User: The target is 2-iminobutanoate/2-iminopropanoate deaminase: MSNTVVRRIIQSSFAPAAIGPYSQAVLVDKTLYISGQLGLDTQTGSLVPGGVEAEAKKALDNMGHILEAAGISYKNVVKTTVLLADIGDFGKVNEIYRQYFTENFPARAAYQVAALPRAGRVEIEAVAVVGTIEEQ

The starting antibody Fv is: VH: QVQLVQSGAEVKKPGASVKVSCKASGYTASFATINWVRQAPGQGLEWMGWIFRKNGSTNYAQKVQGRVTMTADTSTSTAYMDLRSLRSDDTAVYYCARLGSEILPTNMYVWGQGTTVTVSS VL: DIVMTQTPLSLSVTPGQPASISCKSSQSLVQYGGVIFLYWYLQKPGQPPQLLIYKVSNRASGVPDRFSGSGSGTDFTLKISRVEAEDVGIYYCMQDDKGLETFGQGTKVEIK

Here is the predicted structure of the unmutated complex.
Amino acid sequence: MSNTVVRRIIQSSFAPAAIGPYSQAVLVDKTLYISGQLGLDTQTGSLVPGGVEAEAKKALDNMGHILEAAGISYKNVVKTTVLLADIGDFGKVNEIYRQYFTENFPARAAYQVAALPRAGRVEIEAVAVVGTIEEQ
Amino acid sequence: QVQLVQSGAEVKKPGASVKVSCKASGYTASFATINWVRQAPGQGLEWMGWIFRKNGSTNYAQKVQGRVTMTADTSTSTAYMDLRSLRSDDTAVYYCARLGSEILPTNMYVWGQGTTVTVSS
Amino acid sequence: DIVMTQTPLSLSVTPGQPASISCKSSQSLVQYGGVIFLYWYLQKPGQPPQLLIYKVSNRASGVPDRFSGSGSGTDFTLKISRVEAEDVGIYYCMQDDKGLETFGQGTKVEIK
């Protein structure tokens, strides 16, 4: 008897391309693992101007493109991790975050790190489930 | 059975504007990114741009930059393409479409039926 | 912008014979990790385009196995192993680089 597990690399050209040994996202069965998103402009590969709020918005937009490439939306996200350069920015990031996750919120961890790639102010990673979710 | 439904044909004079609508229904209402592609009579497909409906972000083809505005109304699941300062060479069939960088079995690949825009004096 | 060049622009094929369409890009389409956003569409007469092949070689749902795509770098090919009457129309390649999308000029396939 075979117990084959399907793994698929999910990539969106609308989000910043992988530039190292990682994938934008990996789908295993129905679980989508999304790499941490920085506030990078897809065309230039540089951080967007405007500070942590602009970076949070761009990071979540980049995540949205990856979710769309998997045929799902923010409503399919069940877990997020919010990495901050400065924990004092959490309030500002949370105001942006609530514009994307409006109900049936993902499980979440948020914490300060020593440094983020590209001297970013915020990085957000996620786990999502592909398919229709029935709420109970 | 779910599709992108576009507004009807338009006849315009040079210098006018046209606004084409694209209504998503059923599961296509969840599409965040809508592309616009046009096809002049007897010619090939020409990408015009896309809109990310979540926040209104757009990216336009160089050839139409400055003359096109793409918008969306999330309450009606409708995207719009507004092309200004029309010229006779803007005569074409205009399509809205889901063009993704990744197609999964759960991703439906969808084009609207097309909207004919005729620009003539 | 990336320019996509198709050859031939027109192809007249005896039913049951193979057909091959070339698509060349002005620069490499290979991304880090070998990803290539290269697509093939068929536009049948009077219809909107329909997807045939995504990411170079993957057939879209419902596409017969007589259609195959191949290539890498700047050179890509769509093959039809046995052309049937329903295959007539205009074939387009498309690339997608950082959300900037470009079509080839199209290849008209006819039955002779």

Model: Every structure and outcome here is a computed prediction, plausible but untested by experiment.

User: Number each chain sequentially, with H: and L: marking the antibody's heavy and light chains and no prefix for the target. Compare H:Ala32Ser + L:Tyr54Thr with the start: which is predicted to bind more tightly?

Model: Neither; they look equivalent, so the start remains the current lead. In CDR-H1, the backbone hydrogen bond from H:Ala32 to Glu68 fades to a marginal contact, while H:Phe31 settles against Ser73. The framework swap removes only a glancing contact with Arg8.

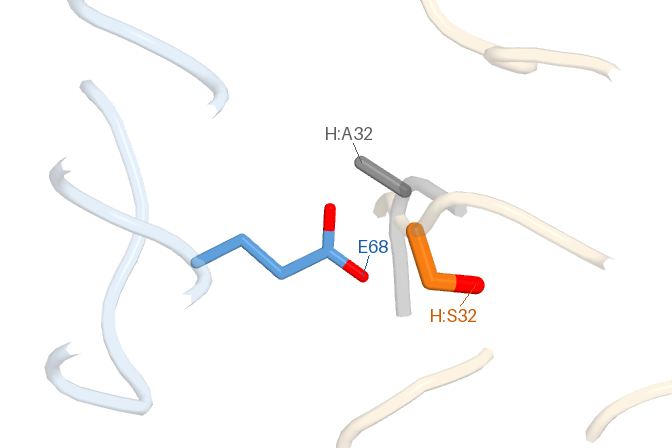
H:Ala32Ser beside Glu68, with the old side chain gray, the new one orange and target residues blue. Throughout, dashed lines are the polar contacts of just the one model drawn; the text counts only contacts that most of the models share.

User: Is predicted binding gained or reduced with H:Trp50Val + L:Leu100Ser?

Model: Reduced, sharply. In the current lead, H:Trp50 in CDR-H2 rests against Phe14 and His65, and L:Leu100 in CDR-L3 against Gln43. The variant cannot be placed reliably, so its contacts are unknown. Smaller side chains probably give up packing surface, but neither swap can be blamed alone.

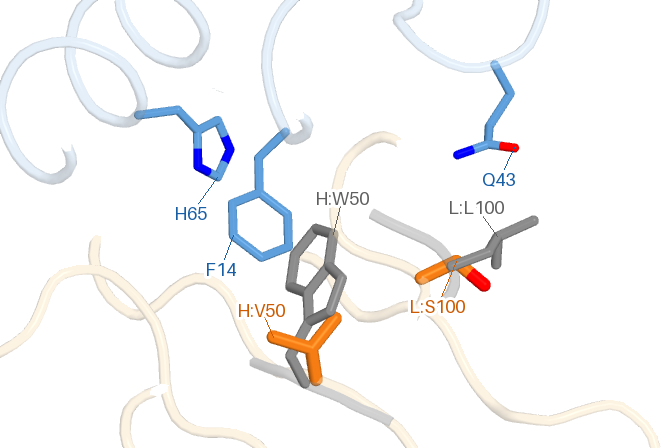
H:Trp50Val + L:Leu100Ser laid onto the earlier design's pose, with Phe14, Gln43 and His65.

User: Would moving to H:Asn55Ser + H:Leu99Tyr improve our hit?

Model: Yes, a large predicted improvement, and this becomes the current lead. H:Ser55 keeps the hydrogen bond that asparagine makes to Asp61. In CDR-H3, H:Leu99 only grazes Phe14, whereas tyrosine packs against it. Elsewhere, H:Ser101 gains a hydrogen bond to the Gly71 backbone, H:Phe31 meets Ser73 and L:Phe37 meets Ser12, though H:Ala32 loses its bond to Glu68. Pairing two aromatic rings is a plausible benefit, but the swaps are not tested separately.

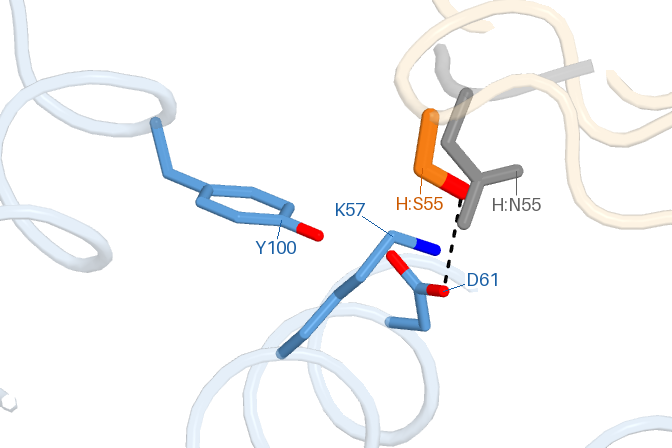
H:Asn55Ser with Lys57, Asp61 and Tyr100.

User: Which should bind more tightly, H:Ala32Gly + L:Gly33Asp or the current lead?

Model: The variant is predicted to, and both swaps carry forward. H:Gly32 brushes Glu68 much as alanine does. In CDR-L1, L:Gly33 has no lasting contact, but aspartate hydrogen-bonds to Gln11. L:Lys55 also gains a bond to Gln11, and H:Phe31 reaches Gly64. A carboxylate suits glutamine's amide, so this polar network may help, although the new glycine could also contribute by letting its loop adjust.

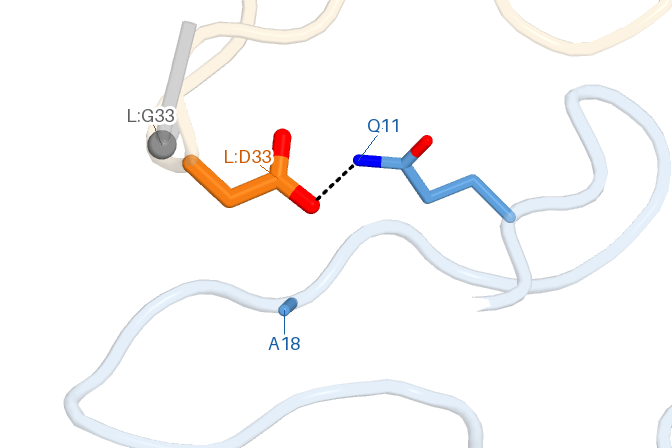
L:Gly33Asp with Gln11 and Ala18.

User: Does H:Thr33Asn + L:Leu100Pro raise or lower modelled binding?

Model: It lowers it greatly. H:Asn33 keeps the backbone hydrogen bond to Glu68 and lies against Phe14, but lacks threonine's side-chain bond to Glu68. L:Pro100 hardly reaches Gln43, where leucine packs. The bond from H:Lys54 to the Gln99 backbone also goes, as does the packing of L:Phe37 on Gln11 and L:Lys98 on Thr42. Proline's rigid backbone may distort CDR-L3, though the pair leaves the cause open.

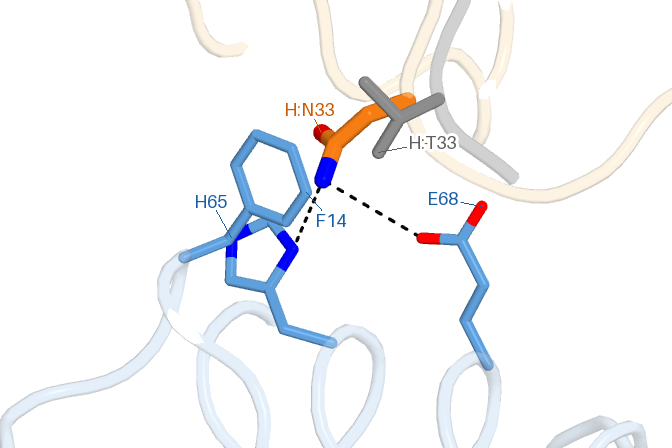
H:Thr33Asn with Phe14, His65 and Glu68.

User: Would adopting L:Asp96Thr improve our hit?

Model: No, it is predicted to be a lateral change, so aspartate stays. Threonine at this CDR-L3 position packs less against Ser13 but still hydrogen-bonds to it, which suggests that either polar group serves.

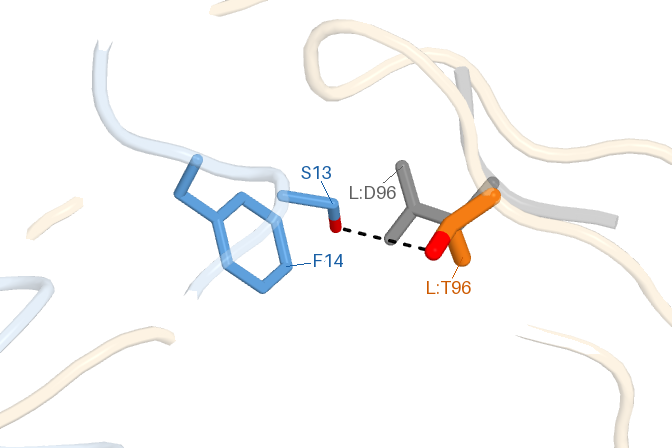
L:Asp96Thr with Ser13 and Phe14.

User: Compare L:Phe37Asn with the current lead: which has the tighter predicted binding?

Model: The current lead does. The ring of L:Phe37 in CDR-L1 lies across Gln11, Ser12 and Ser13, while the smaller asparagine only skims Gln11 and Ser13. L:Asp33 and L:Lys55 lose their bonds to Gln11, and H:Ser101 its bond to Gly71. The ring seems both to cover this target loop and to steady the polar contacts around it.

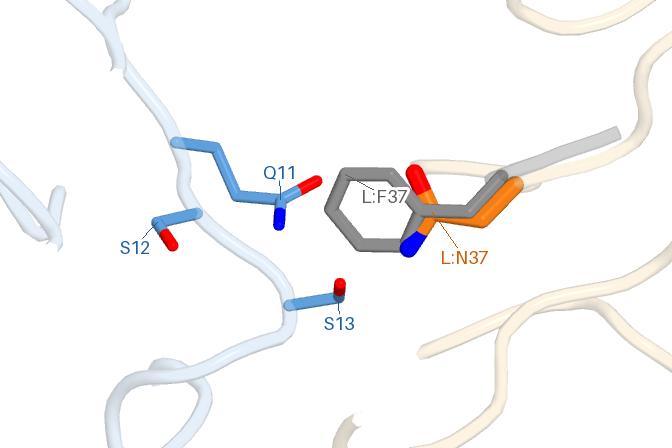
L:Phe37Asn with Gln11, Ser12 and Ser13.

User: Is binding expected to rise or fall with L:Tyr32Leu?

Model: Neither; it is about unchanged in the prediction, and tyrosine stays. L:Tyr32 rests on Ile19 and Gly20, whereas leucine makes only faint contact with Ala18 and Ile19. The bond from L:Lys55 to Gln11 also disappears, so neither it nor the ring's packing appears essential.

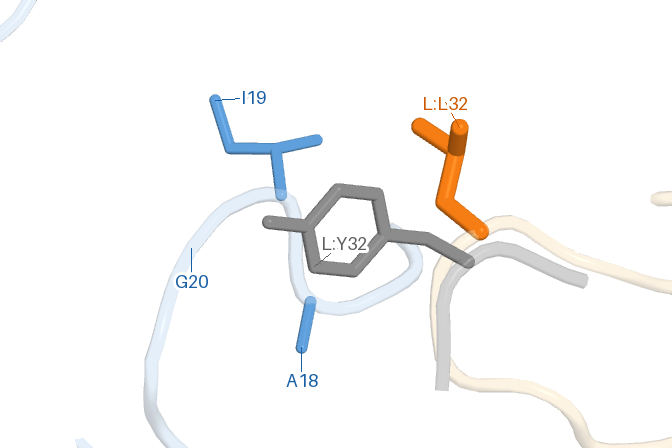
L:Tyr32Leu with Ala18, Ile19 and Gly20.

User: Would replacing the current lead with H:Thr28Leu improve our hit?

Model: Yes, a predicted improvement, and the swap is kept. H:Thr28 in CDR-H1 has no stable contact, but leucine packs against Ile72, and neighbouring H:Tyr27 gains a hydrogen bond to the Gly71 backbone. The longer nonpolar side chain probably shields the isoleucine from water and helps seat the loop.

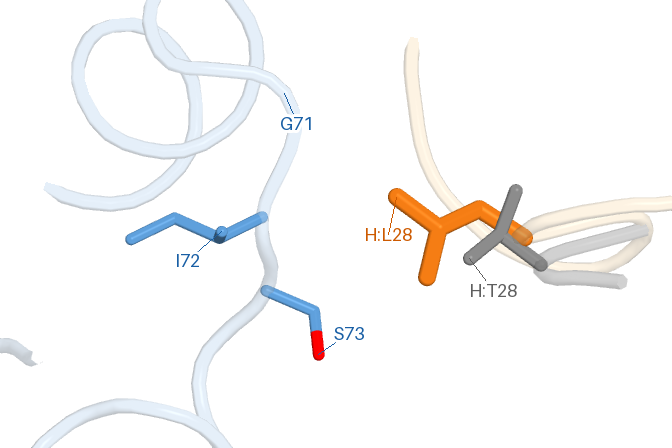
H:Thr28Leu with Gly71, Ile72 and Ser73.

User: Between H:Thr33Gln and the current lead, which is modelled as the tighter binder?

Model: Neither; they look alike, so threonine stays. Glutamine keeps the Phe14 packing and the backbone bond to Glu68 but loses the side-chain bond. L:Asp96 trades its packing on Ser13 for a backbone bond to it and contact with Phe14. Losing threonine's side-chain bond therefore seems insufficient to explain the drop with H:Thr33Asn + L:Leu100Pro.

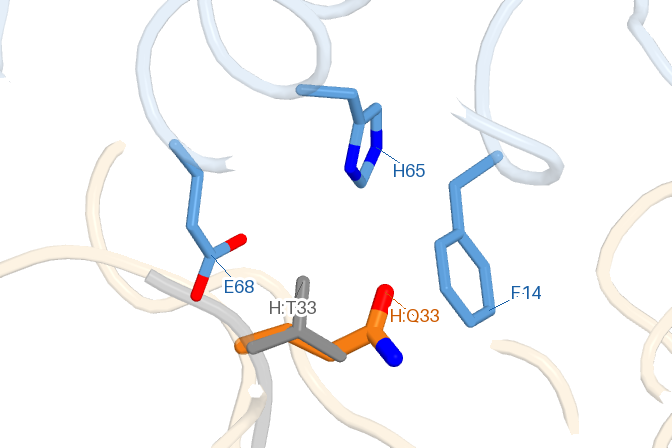
H:Thr33Gln with Phe14, His65 and Glu68.

User: Is computed binding gained or reduced with H:Phe31Met + H:Ser101Arg?

Model: Reduced, by a wide margin. Methionine keeps the contacts of H:Phe31 with Gly64, Ser73 and Tyr74, but not Glu68. H:Ser101 hydrogen-bonds to the backbone of Ala69 and Gly71, while arginine merely brushes Phe14, Glu68 and Ala69. L:Tyr32 also comes away from Ala18. Arginine may be too bulky this close to the target's backbone, but the lost aromatic ring could matter too.

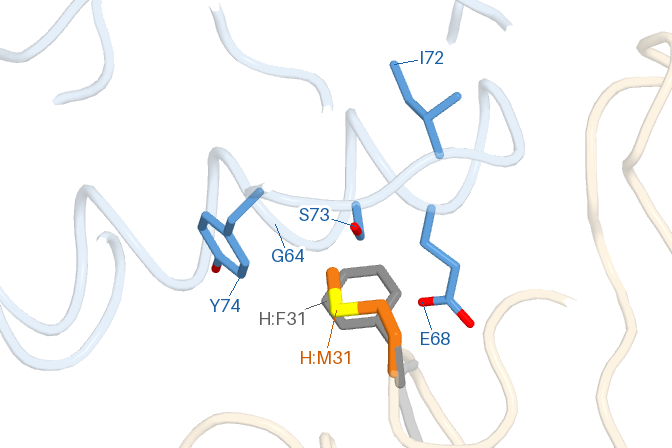
H:Phe31Met with Gly64, Glu68, Ile72, Ser73 and Tyr74.

User: Would taking L:Glu101Leu give us a better hit?

Model: No, the prediction is a sideways move, and the current lead stands. L:Glu101 only grazes Phe14, and leucine makes no consistent contact. L:Tyr32 loses its Ala18 packing at little apparent cost. This CDR-L3 position seems peripheral.

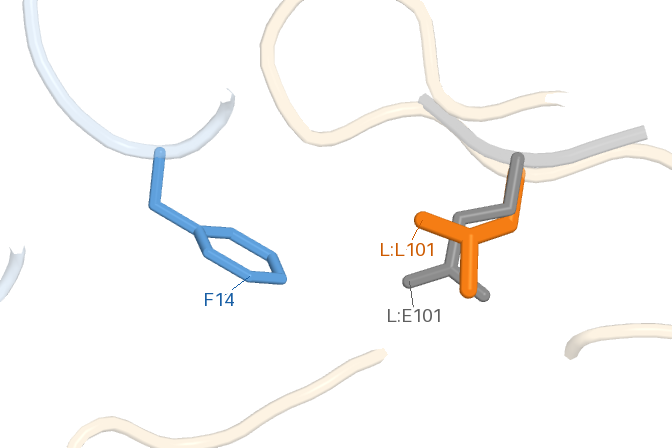
L:Glu101Leu with Phe14.

User: Set L:Leu100Thr against the current lead: which is expected to bind more tightly?

Model: Neither has a predicted edge, so leucine stays. Threonine replaces packing against Gln43 with a hydrogen bond. Gln43 also gains a bond to the L:Lys98 backbone and loses one to H:Asn59. Glutamine offers both a nonpolar stem and a polar tip, so these exchanges may balance.

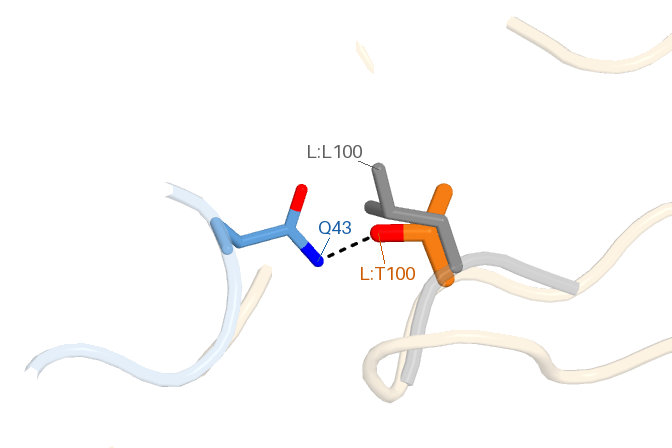
L:Leu100Thr with Gln43.

User: Does H:Ser101Thr + L:Tyr32Phe strengthen or weaken predicted binding?

Model: Neither; it is about the same, and the pair is not kept. L:Phe32 retains Ile19 and Gly20 but not Ala18. H:Thr101 loses serine's bonds to Ala69 and Gly71 and finds no steady replacement. The contacts do not explain why this costs so little, but it suggests that those bonds alone do not account for the result with H:Phe31Met + H:Ser101Arg.

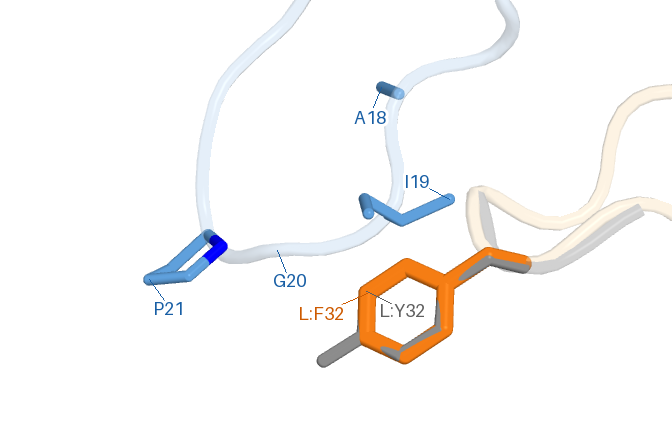
L:Tyr32Phe with Ala18, Ile19, Gly20 and Pro21.

User: Which design ranks highest overall?

Model: The one carrying H:Thr28Leu + H:Ala32Gly + H:Asn55Ser + H:Leu99Tyr + L:Gly33Asp. It is predicted to bind far better than the start, and its interface is modelled with confidence.

Its sequence is: VH: QVQLVQSGAEVKKPGASVKVSCKASGYLASFGTINWVRQAPGQGLEWMGWIFRKSGSTNYAQKVQGRVTMTADTSTSTAYMDLRSLRSDDTAVYYCARYGSEILPTNMYVWGQGTTVTVSS VL: DIVMTQTPLSLSVTPGQPASISCKSSQSLVQYDGVIFLYWYLQKPGQPPQLLIYKVSNRASGVPDRFSGSGSGTDFTLKISRVEAEDVGIYYCMQDDKGLETFGQGTKVEIK

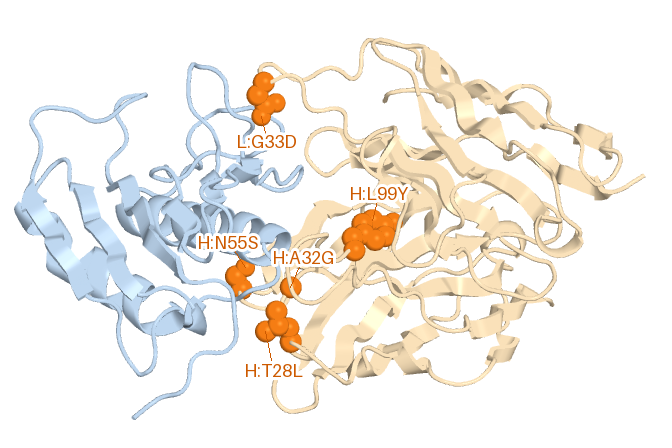
The final complex, with the target pale blue, the antibody pale orange and side chains that differ from the start as orange spheres.

User: What does this target want from a binder?

Model: The predictions favor nonpolar packing bordered by hydrogen bonds. Single swaps give the clearest support for a hydrophobic H:Leu28 against Ile72 and an aromatic L:Phe37 across Gln11 to Ser13. Paired swaps point, less certainly, to aromatic rings at H:Tyr99 and H:Trp50 around Phe14, and at H:Phe31 against Gly64, Glu68, Ser73 and Tyr74. They also fit with a small H:Gly32 and with polar partners, L:Asp33 for Gln11 and H:Ser55 for Asp61.

There is more latitude elsewhere: H:Thr33 tolerates glutamine, L:Tyr32 leucine or phenylalanine, and L:Asp96, L:Leu100 and H:Ser101 threonine, all without a clear gain. The predictions disfavor trading L:Phe37 for a small polar residue like asparagine. They also argue for caution over shrinking H:Trp50, replacing L:Leu100 with proline or replacing H:Ser101 with arginine, though each of those is seen only alongside another swap.